Designing a minibinder against the ADP-ribose pyrophosphatase YjhB

This site on YjhB, a NUDIX enzyme from Eubacteriales, sets acidic side chains beside a greasy patch. A binder must cover the nonpolar surface while accommodating charges that are costly to strip of water. All structures and binding outcomes here are computed, not measured.

Target: MDKWVETKQLQVHFVSAAGLVYKDGEVLLIRSARRGWEFPGGVVEQGEAILDGLKREICEESGIIAEPRCLAGVYQRLTMKEGYGPLEGIMIPPNVSILFICDYVSGELHTSDESLEAGWFTPEEAKEMVTLPHFKTALTTMLEYNGKVRFSALENAEDGGMKTVRDQYVGL

Starting binder: GSFTDALRIALMLAGNLILQAEMLDVPHKDEYRRMYDETNRLAGLYEASRARGDSKGAINAHKADVTKAFRDHYFPTKAELDSL

In silico complex, binder last:
């Protein structure tokens, strides 16, 4: 932004929600061509309650109906990033991602038009399969949930990765 | 990460810029609104097609239509709004 009190720009933060869904001790992952194995989640639409967006995204990506059980983390990306798809050539604004531990309720696995695979895996398998550093950190937070909410804020690092500028458990 | 996430973000950004254009009463604000509304309508067809479980070919046709709308329609940029 040019100036912190700039009236020519509206500040934009979008919200996403993601969930690690448990069924019989296993967790739900999906595989995308762009990011590989990941847990389901996506953008909460304007006018949509966060928990409704969470459940919708899990269902859209995997066919699974899940219920949130615990709030595990609130992760921020503080910086702009390069866009993709319809956003190619446009910088994506900062994001607040809200991470939940969820329980399987019903539904059968199927994939979406953009997911290549979906499946149930042990926590040990999931740790090996999820390779993007940001997703791996979030996965670990949810797998090792300790009754507190992890607040993490990340910014771009010069090496093209992300660096943490705050990381704190809150609660109890 | 999916195309759907990128599309939702794109519509939110475009919608915020259109609202800004209307607040500032920029030239062509009504044209920007009409282009946004059409792009949003096409995005709705894509989302509905996915929700129905249409064939990959049908869903991809809607994806192409909305992607083309972003390419062919222009929206006010931050630079255009800043110039006022």
């Amino acid at each position: 932004m040019d100036k912190w009190v700039e009236t020519k720009q509206l500040q934009v933060h979008f919200v996403s929600a993601a969930g690690l869904v448990y069924k019989d001790g296993e967790v739900l992952l999906i595989r995308s061509a762009r990011r590989g194995w990941e847990f389901p989640g996506g953008v909460v639409e304007q006018g949509e309650a966060i928990l409704d967006g969470l459940k919708r995204e899990i269902c859209e990506e995997s066919g699974i109906i899940a219920e949130p059980r615990c709030l595990a983390g609130v992760y921020q990306r503080l910086t702009m990033k390069e866009g993709y798809g319809p956003l190619e050539g446009i910088m994506i604004p900062p994001n607040v991602s809200i991470l939940f531990i969820c329980d399987y309720v019903s539904g059968e696995l199927h994939t979406s038009d953009e997911s290549l695979e979906a499946g149930w895996f042990t926590p040990e398998e999931a740790k090996e399969m999820v390779t993007l550093p940001h997703f791996k950190t979030a996965l670990t937070t949810m797998l090792e949930y300790n009754g507190k909410v992890r607040f993490s804020a990340l910014e771009n690092a010069e090496d093209g990765g992300m660096k943490t500028v705050r990381d704190q458990y809150v609660g109890l | 990460g999916s195309f759907t996430d990128a599309l939702r973000i794109a519509l939110m950004l475009a919608g915020n810029l259109i609202l800004q254009a209307e607040m500032l009463d920029v030239p062509h604000k009504d044209e920007y609104r009409r282009m946004y509304d059409e792009t949003n309508r096409l995005a709705g067809l894509y989302e509905a097609s996915r929700a129905r479980g249409d064939s990959k070919g049908a869903i991809n046709a809607h994806k192409a239509d909305v992607t083309k709308a972003f390419r062919d329609h222009y929206f006010p940029t931050k630079a255009e709004l800043d110039s006022l």

The binder's first helix lies across the target's Phe14, Val43 and Tyr84–Leu87 loop, while its other helices approach Glu60 and Asp113. Each trial mutates the parent, the best design so far.

Problem 1. Is the F3W variant predicted to bind more strongly or more weakly than the parent?

Solution. Neither; it is about on par, and the parent stays. Early in helix 1, tryptophan does what Phe3 does, resting on the target's Pro86 while its backbone hydrogen-bonds to Glu114.

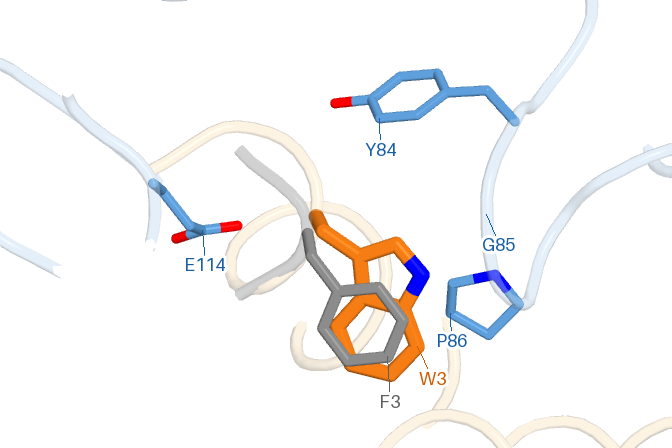
F3W near the target's Pro86 and Glu114, with the old side chain gray, the new one orange and target residues blue. Throughout, dashed lines are the polar contacts of just the one model drawn; only those that persist from model to model count as bonds in the text.

Problem 2. Predicted gain, loss or no change from Y46N with I59N?

Solution. A large loss; both are discarded. Tyr46 in helix 2 grazes the target's Asp113 and Glu114, and Ile59 in helix 3 leans on Asp113. The variant has no reliable pose. Small polar replacements may undermine packing, but either could be responsible.

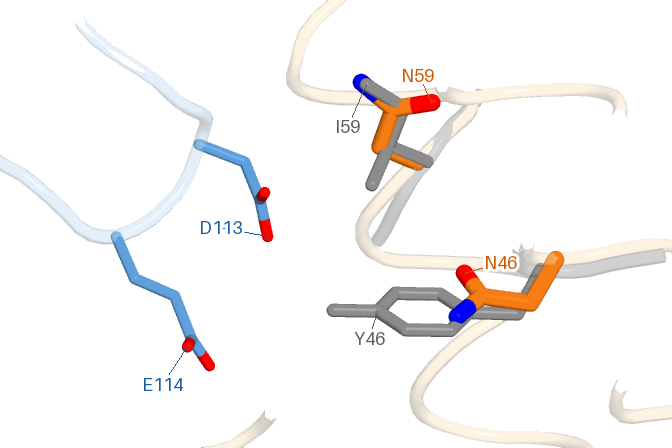
Y46N and I59N laid onto the parent's pose, near the target's Asp113 and Glu114.

Problem 3. Up, down or flat: what does G1V do to predicted binding?

Solution. Down, so glycine stays. The backbone of the terminal Gly1 hydrogen-bonds to the target's Arg34 and Tyr84. With valine the binder's placement becomes uncertain, perhaps because a branched side chain hinders that close approach.

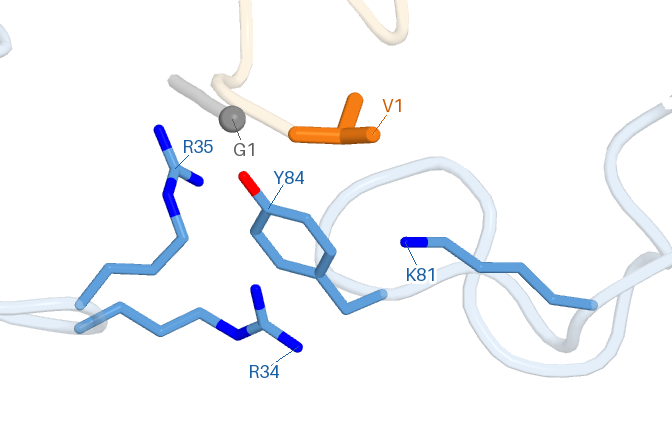
G1V near the target's Arg34, Arg35 and Tyr84.

Problem 4. Should the F3L variant bind more strongly or more weakly?

Solution. Much more weakly, by prediction, and it is dropped. No dependable pose emerges. Since phenylalanine and tryptophan both serve, the target's Pro86 probably favors a flat aromatic face, which leucine lacks.

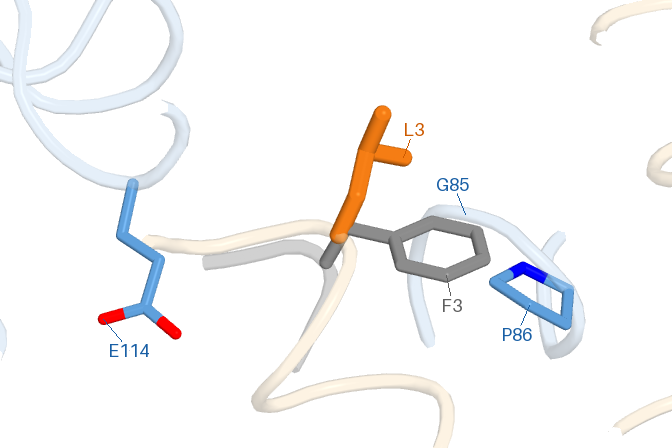
F3L beside the target's Pro86 and Glu114.

Problem 5. Do F3W and R8K together bring a predicted gain, loss or no change?

Solution. A gain, giving a new parent. Trp3 keeps phenylalanine's contacts. In helix 1, Lys8 retains arginine's packing on the target's Val43 and Glu45 and its salt bridges to Glu45 and Glu57, but loses the one to Glu60. The binder's Glu47 also no longer sits near the like-charged Glu45. F3W alone is neutral, which points to R8K, at least alongside Trp3.

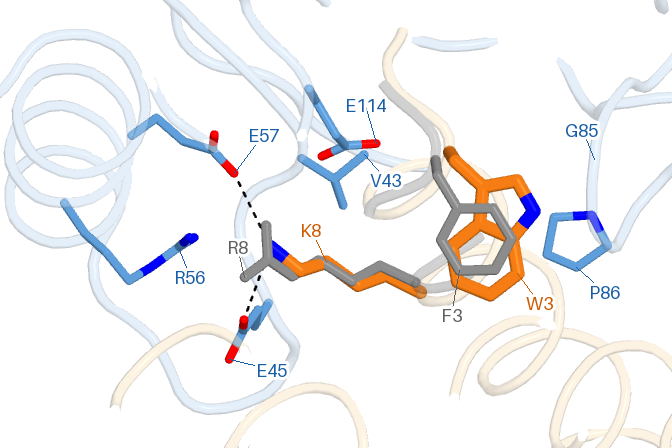
R8K and F3W with the target's Val43, Glu45, Glu57 and Pro86.

Problem 6. Does modelled binding go up, down or stay flat with S2N and A6R?

Solution. Sharply down; neither is kept. Ser2 in the opening loop brushes the target's Arg35, Tyr84 and Glu114, while Ala6 in helix 1 nestles against Tyr84 and Leu87. The variant cannot be placed with confidence. Arginine may crowd that nonpolar spot, though the two effects are not separated.

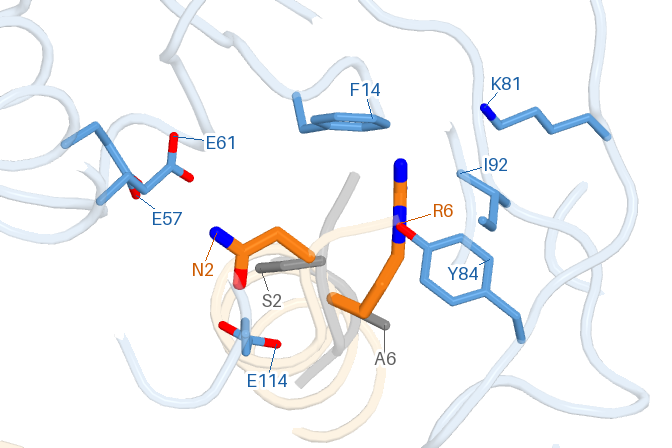
A6R and S2N laid onto the parent's pose, near the target's Tyr84, Ile92 and Glu114.

Problem 7. Is the variant with K8A and R50M a stronger or weaker predicted binder?

Solution. Far weaker, and it is set aside. Lys8 pairs with the target's Glu45 and Glu57, and Arg50 in helix 2 with Asp113. Neutral replacements cannot form those salt bridges, plausibly why no trustworthy pose appears, but each mutation's share is unknown.

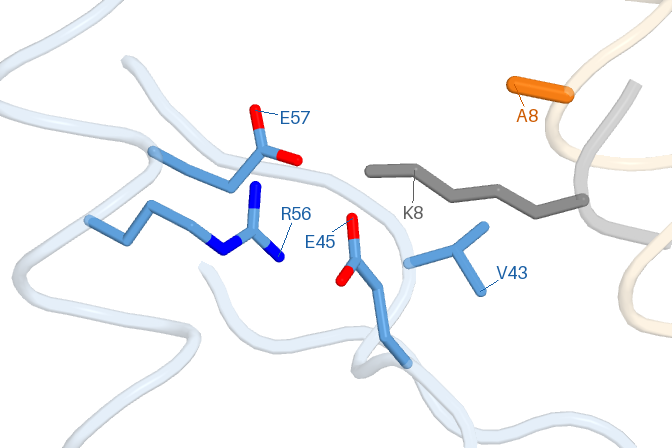
K8A near the target's Val43, Glu45 and Glu57.

Problem 8. Predicted gain, loss or no change from A6E?

Solution. A loss, so Ala6 remains. Glutamate still touches the target's Tyr84 and Leu87, but the binder shifts, losing contacts with the target's Trp4 and Gln9 and gaining one with Leu10. A longer, charged side chain probably fits this greasy spot poorly.

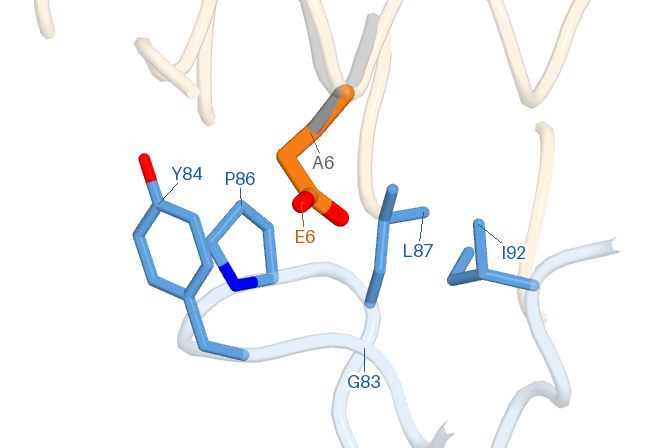
A6E beside the target's Tyr84, Pro86 and Leu87.

Problem 9. Up, down or flat: how does T39V affect computed binding?

Solution. About flat, and the parent is unchanged. Neither threonine nor the similarly shaped valine makes lasting target contact from this helix 2 position. The pose shifts and sheds contacts with the target's Trp4 and Val5, at little apparent cost.

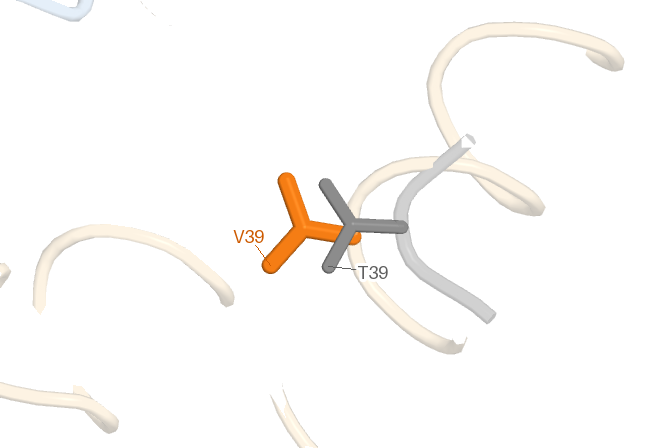
T39V, with no target residue close enough to draw.

Problem 10. Is the K8H variant expected to be a stronger or weaker binder?

Solution. Weaker, so Lys8 stays. Histidine hydrogen-bonds to the target's Glu45 but gives up the salt bridges and the packing on Val43. Shorter and mostly uncharged, it seems to lack what lysine and arginine offer these acids.

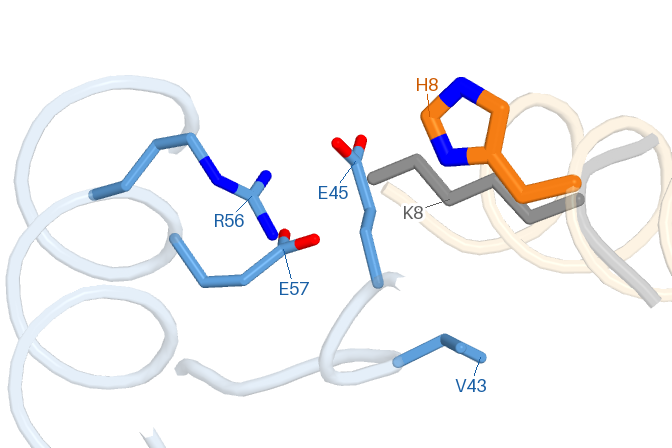
K8H near the target's Val43, Glu45 and Glu57.

Problem 11. Gain, loss or no change in modelled binding from S2F?

Solution. A loss; serine is retained. Phenylalanine turns serine's glancing contacts into packing against the target's Arg34, Arg35 and Tyr84, yet distant contacts with Val5 and Gln9 disappear. Bulk here may unseat the rest of the binder.

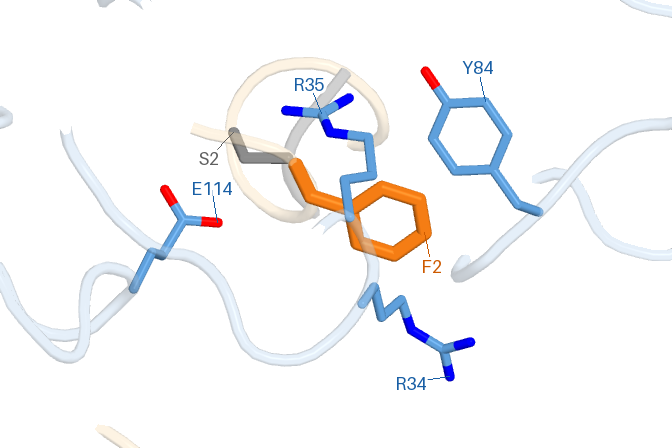
S2F among the target's Arg34, Arg35, Tyr84 and Glu114.

Problem 12. Does E47K send predicted binding up, down or leave it flat?

Solution. Up, and this becomes the parent. Glu47 in helix 2 has no stable partner, whereas lysine forms a salt bridge with the target's Glu45. Reversing the charge likely suits this acidic edge. The pose also shifts, bringing the binder's Thr67 onto the target's Pro86.

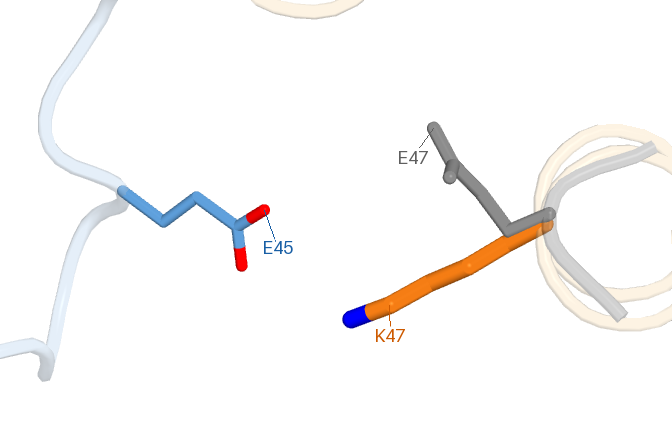
E47K with the target's Glu45.

Problem 13. Is the N40K variant predicted to be stronger or weaker than the parent?

Solution. Weaker, and it is not kept. Neither residue at this helix 2 position steadily touches the target. The binder's Phe70 loses its hold on the target's Leu87 and Ile90, but local contacts do not explain why.

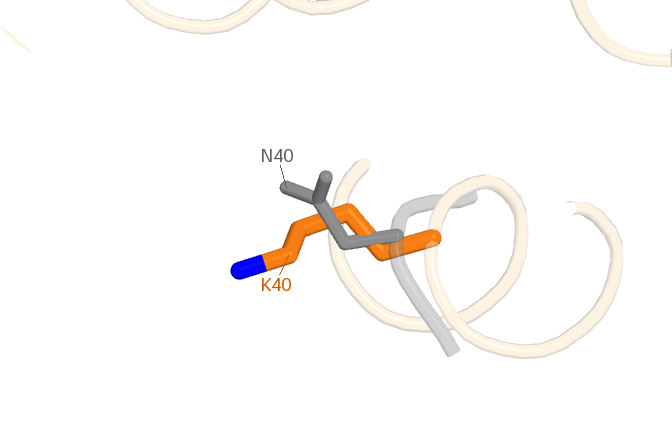
N40K, with no target residue within drawing range.

Problem 14. Predicted gain, loss or no change from A6I?

Solution. A loss; alanine stays. Isoleucine keeps the contacts with the target's Tyr84, Pro86 and Leu87 and adds Ile92. Despite new polar contacts elsewhere, the binder's Ile9, Thr67 and Phe70 lose packing on the target's Pro93, Pro86 and Leu87, respectively. Even a nonpolar substitute fares worse, suggesting that size matters here.

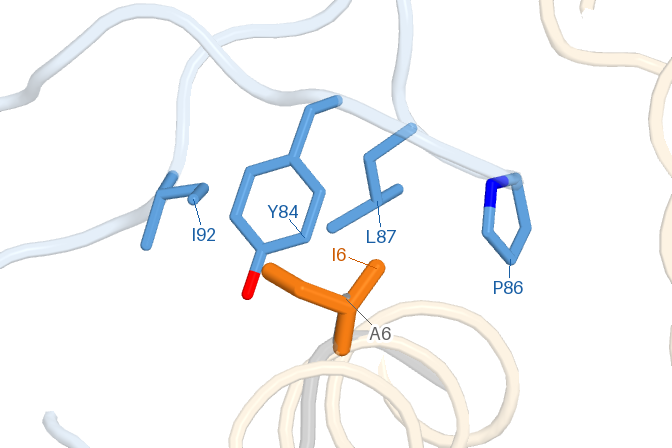
A6I against the target's Tyr84, Pro86, Leu87 and Ile92.

Problem 15. Up, down or flat: what is the computed effect of P76A on binding?

Solution. Far up, making a new parent. Pro76 in helix 3 only skims the target's Trp4 and Lys8, and alanine has no persistent contact. Elsewhere, the binder's Gly1 and Ser2 switch hydrogen bonds to the target's Tyr84 and Glu114, and its Asn16 meets the target's Val12. Direct contacts do not explain the gain; alanine may steady the helix by restoring the backbone NH that proline lacks.

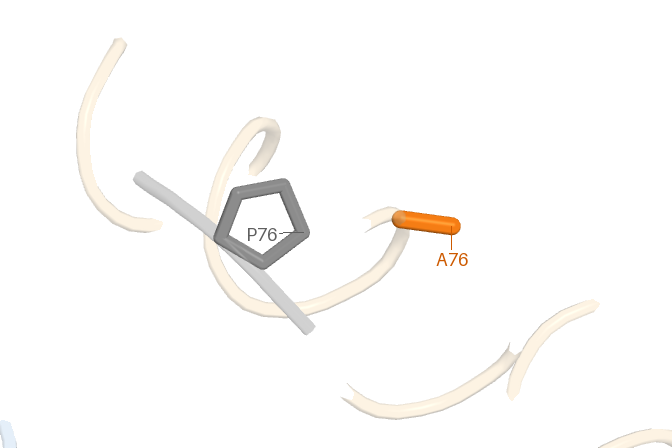
P76A, with the old binder laid onto the new pose and no target residue near enough to draw.

Problem 16. Do L13N and L17E together make a stronger or weaker predicted binder?

Solution. Far weaker; both are dropped. In helix 1, Leu13 packs against the target's Val12 and Pro93, whereas asparagine only brushes the patch around Pro93. Position 17 makes no regular contact either way. Lost hydrophobic packing is a likely cause, though L17E could also disturb the binder's fold.

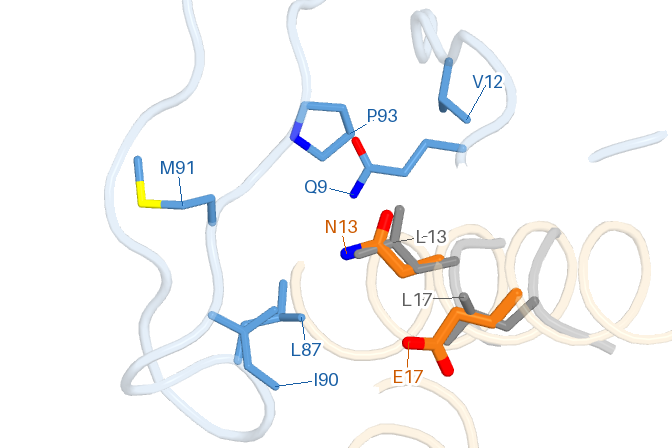
L13N and L17E near the target's Val12, Ile90, Met91 and Pro93.

The best design carries F3W, R8K, E47K and P76A. It is predicted to bind far better than the start, with a confidently modelled interface.

Final binder: GSWTDALKIALMLAGNLILQAEMLDVPHKDEYRRMYDETNRLAGLYKASRARGDSKGAINAHKADVTKAFRDHYFATKAELDSL

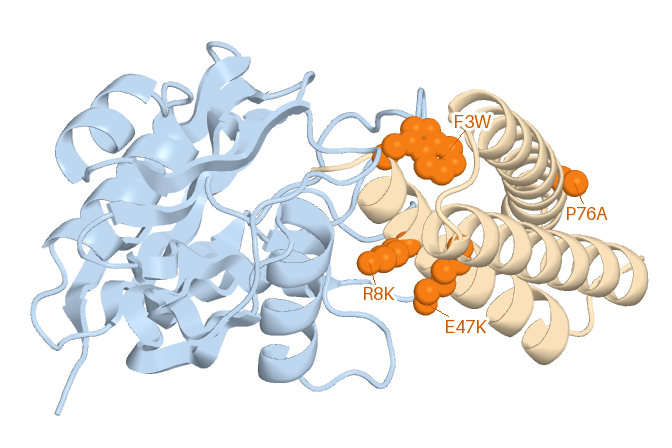
The final complex, with the target pale blue, the binder pale orange and the changed side chains as orange spheres.

For this target, the predictions favor an interface built on helix 1: an aromatic ring at position 3 against the target's Pro86, a small alanine at 6, and nonpolar side chains at 9 and 13 over the target's Val12, Phe14, Val43 and Pro93. Small residues at 1 and 2 allow hydrogen bonds to the target's Tyr84 and Glu114. Helix 3 covers the target's Pro86–Ile90 loop with aromatic rings and does better with alanine than proline at 76.

The predictions also favor positive charge facing the acids, with the binder's Lys8 and Lys47 at the target's Glu45, and its Arg50 at Asp113. They disfavor bulk at 1, 2 and 6, leucine at 3, histidine at 8 and lysine at 40. Paired mutations also caution against making positions 13 and 17, or 46 and 59, more polar.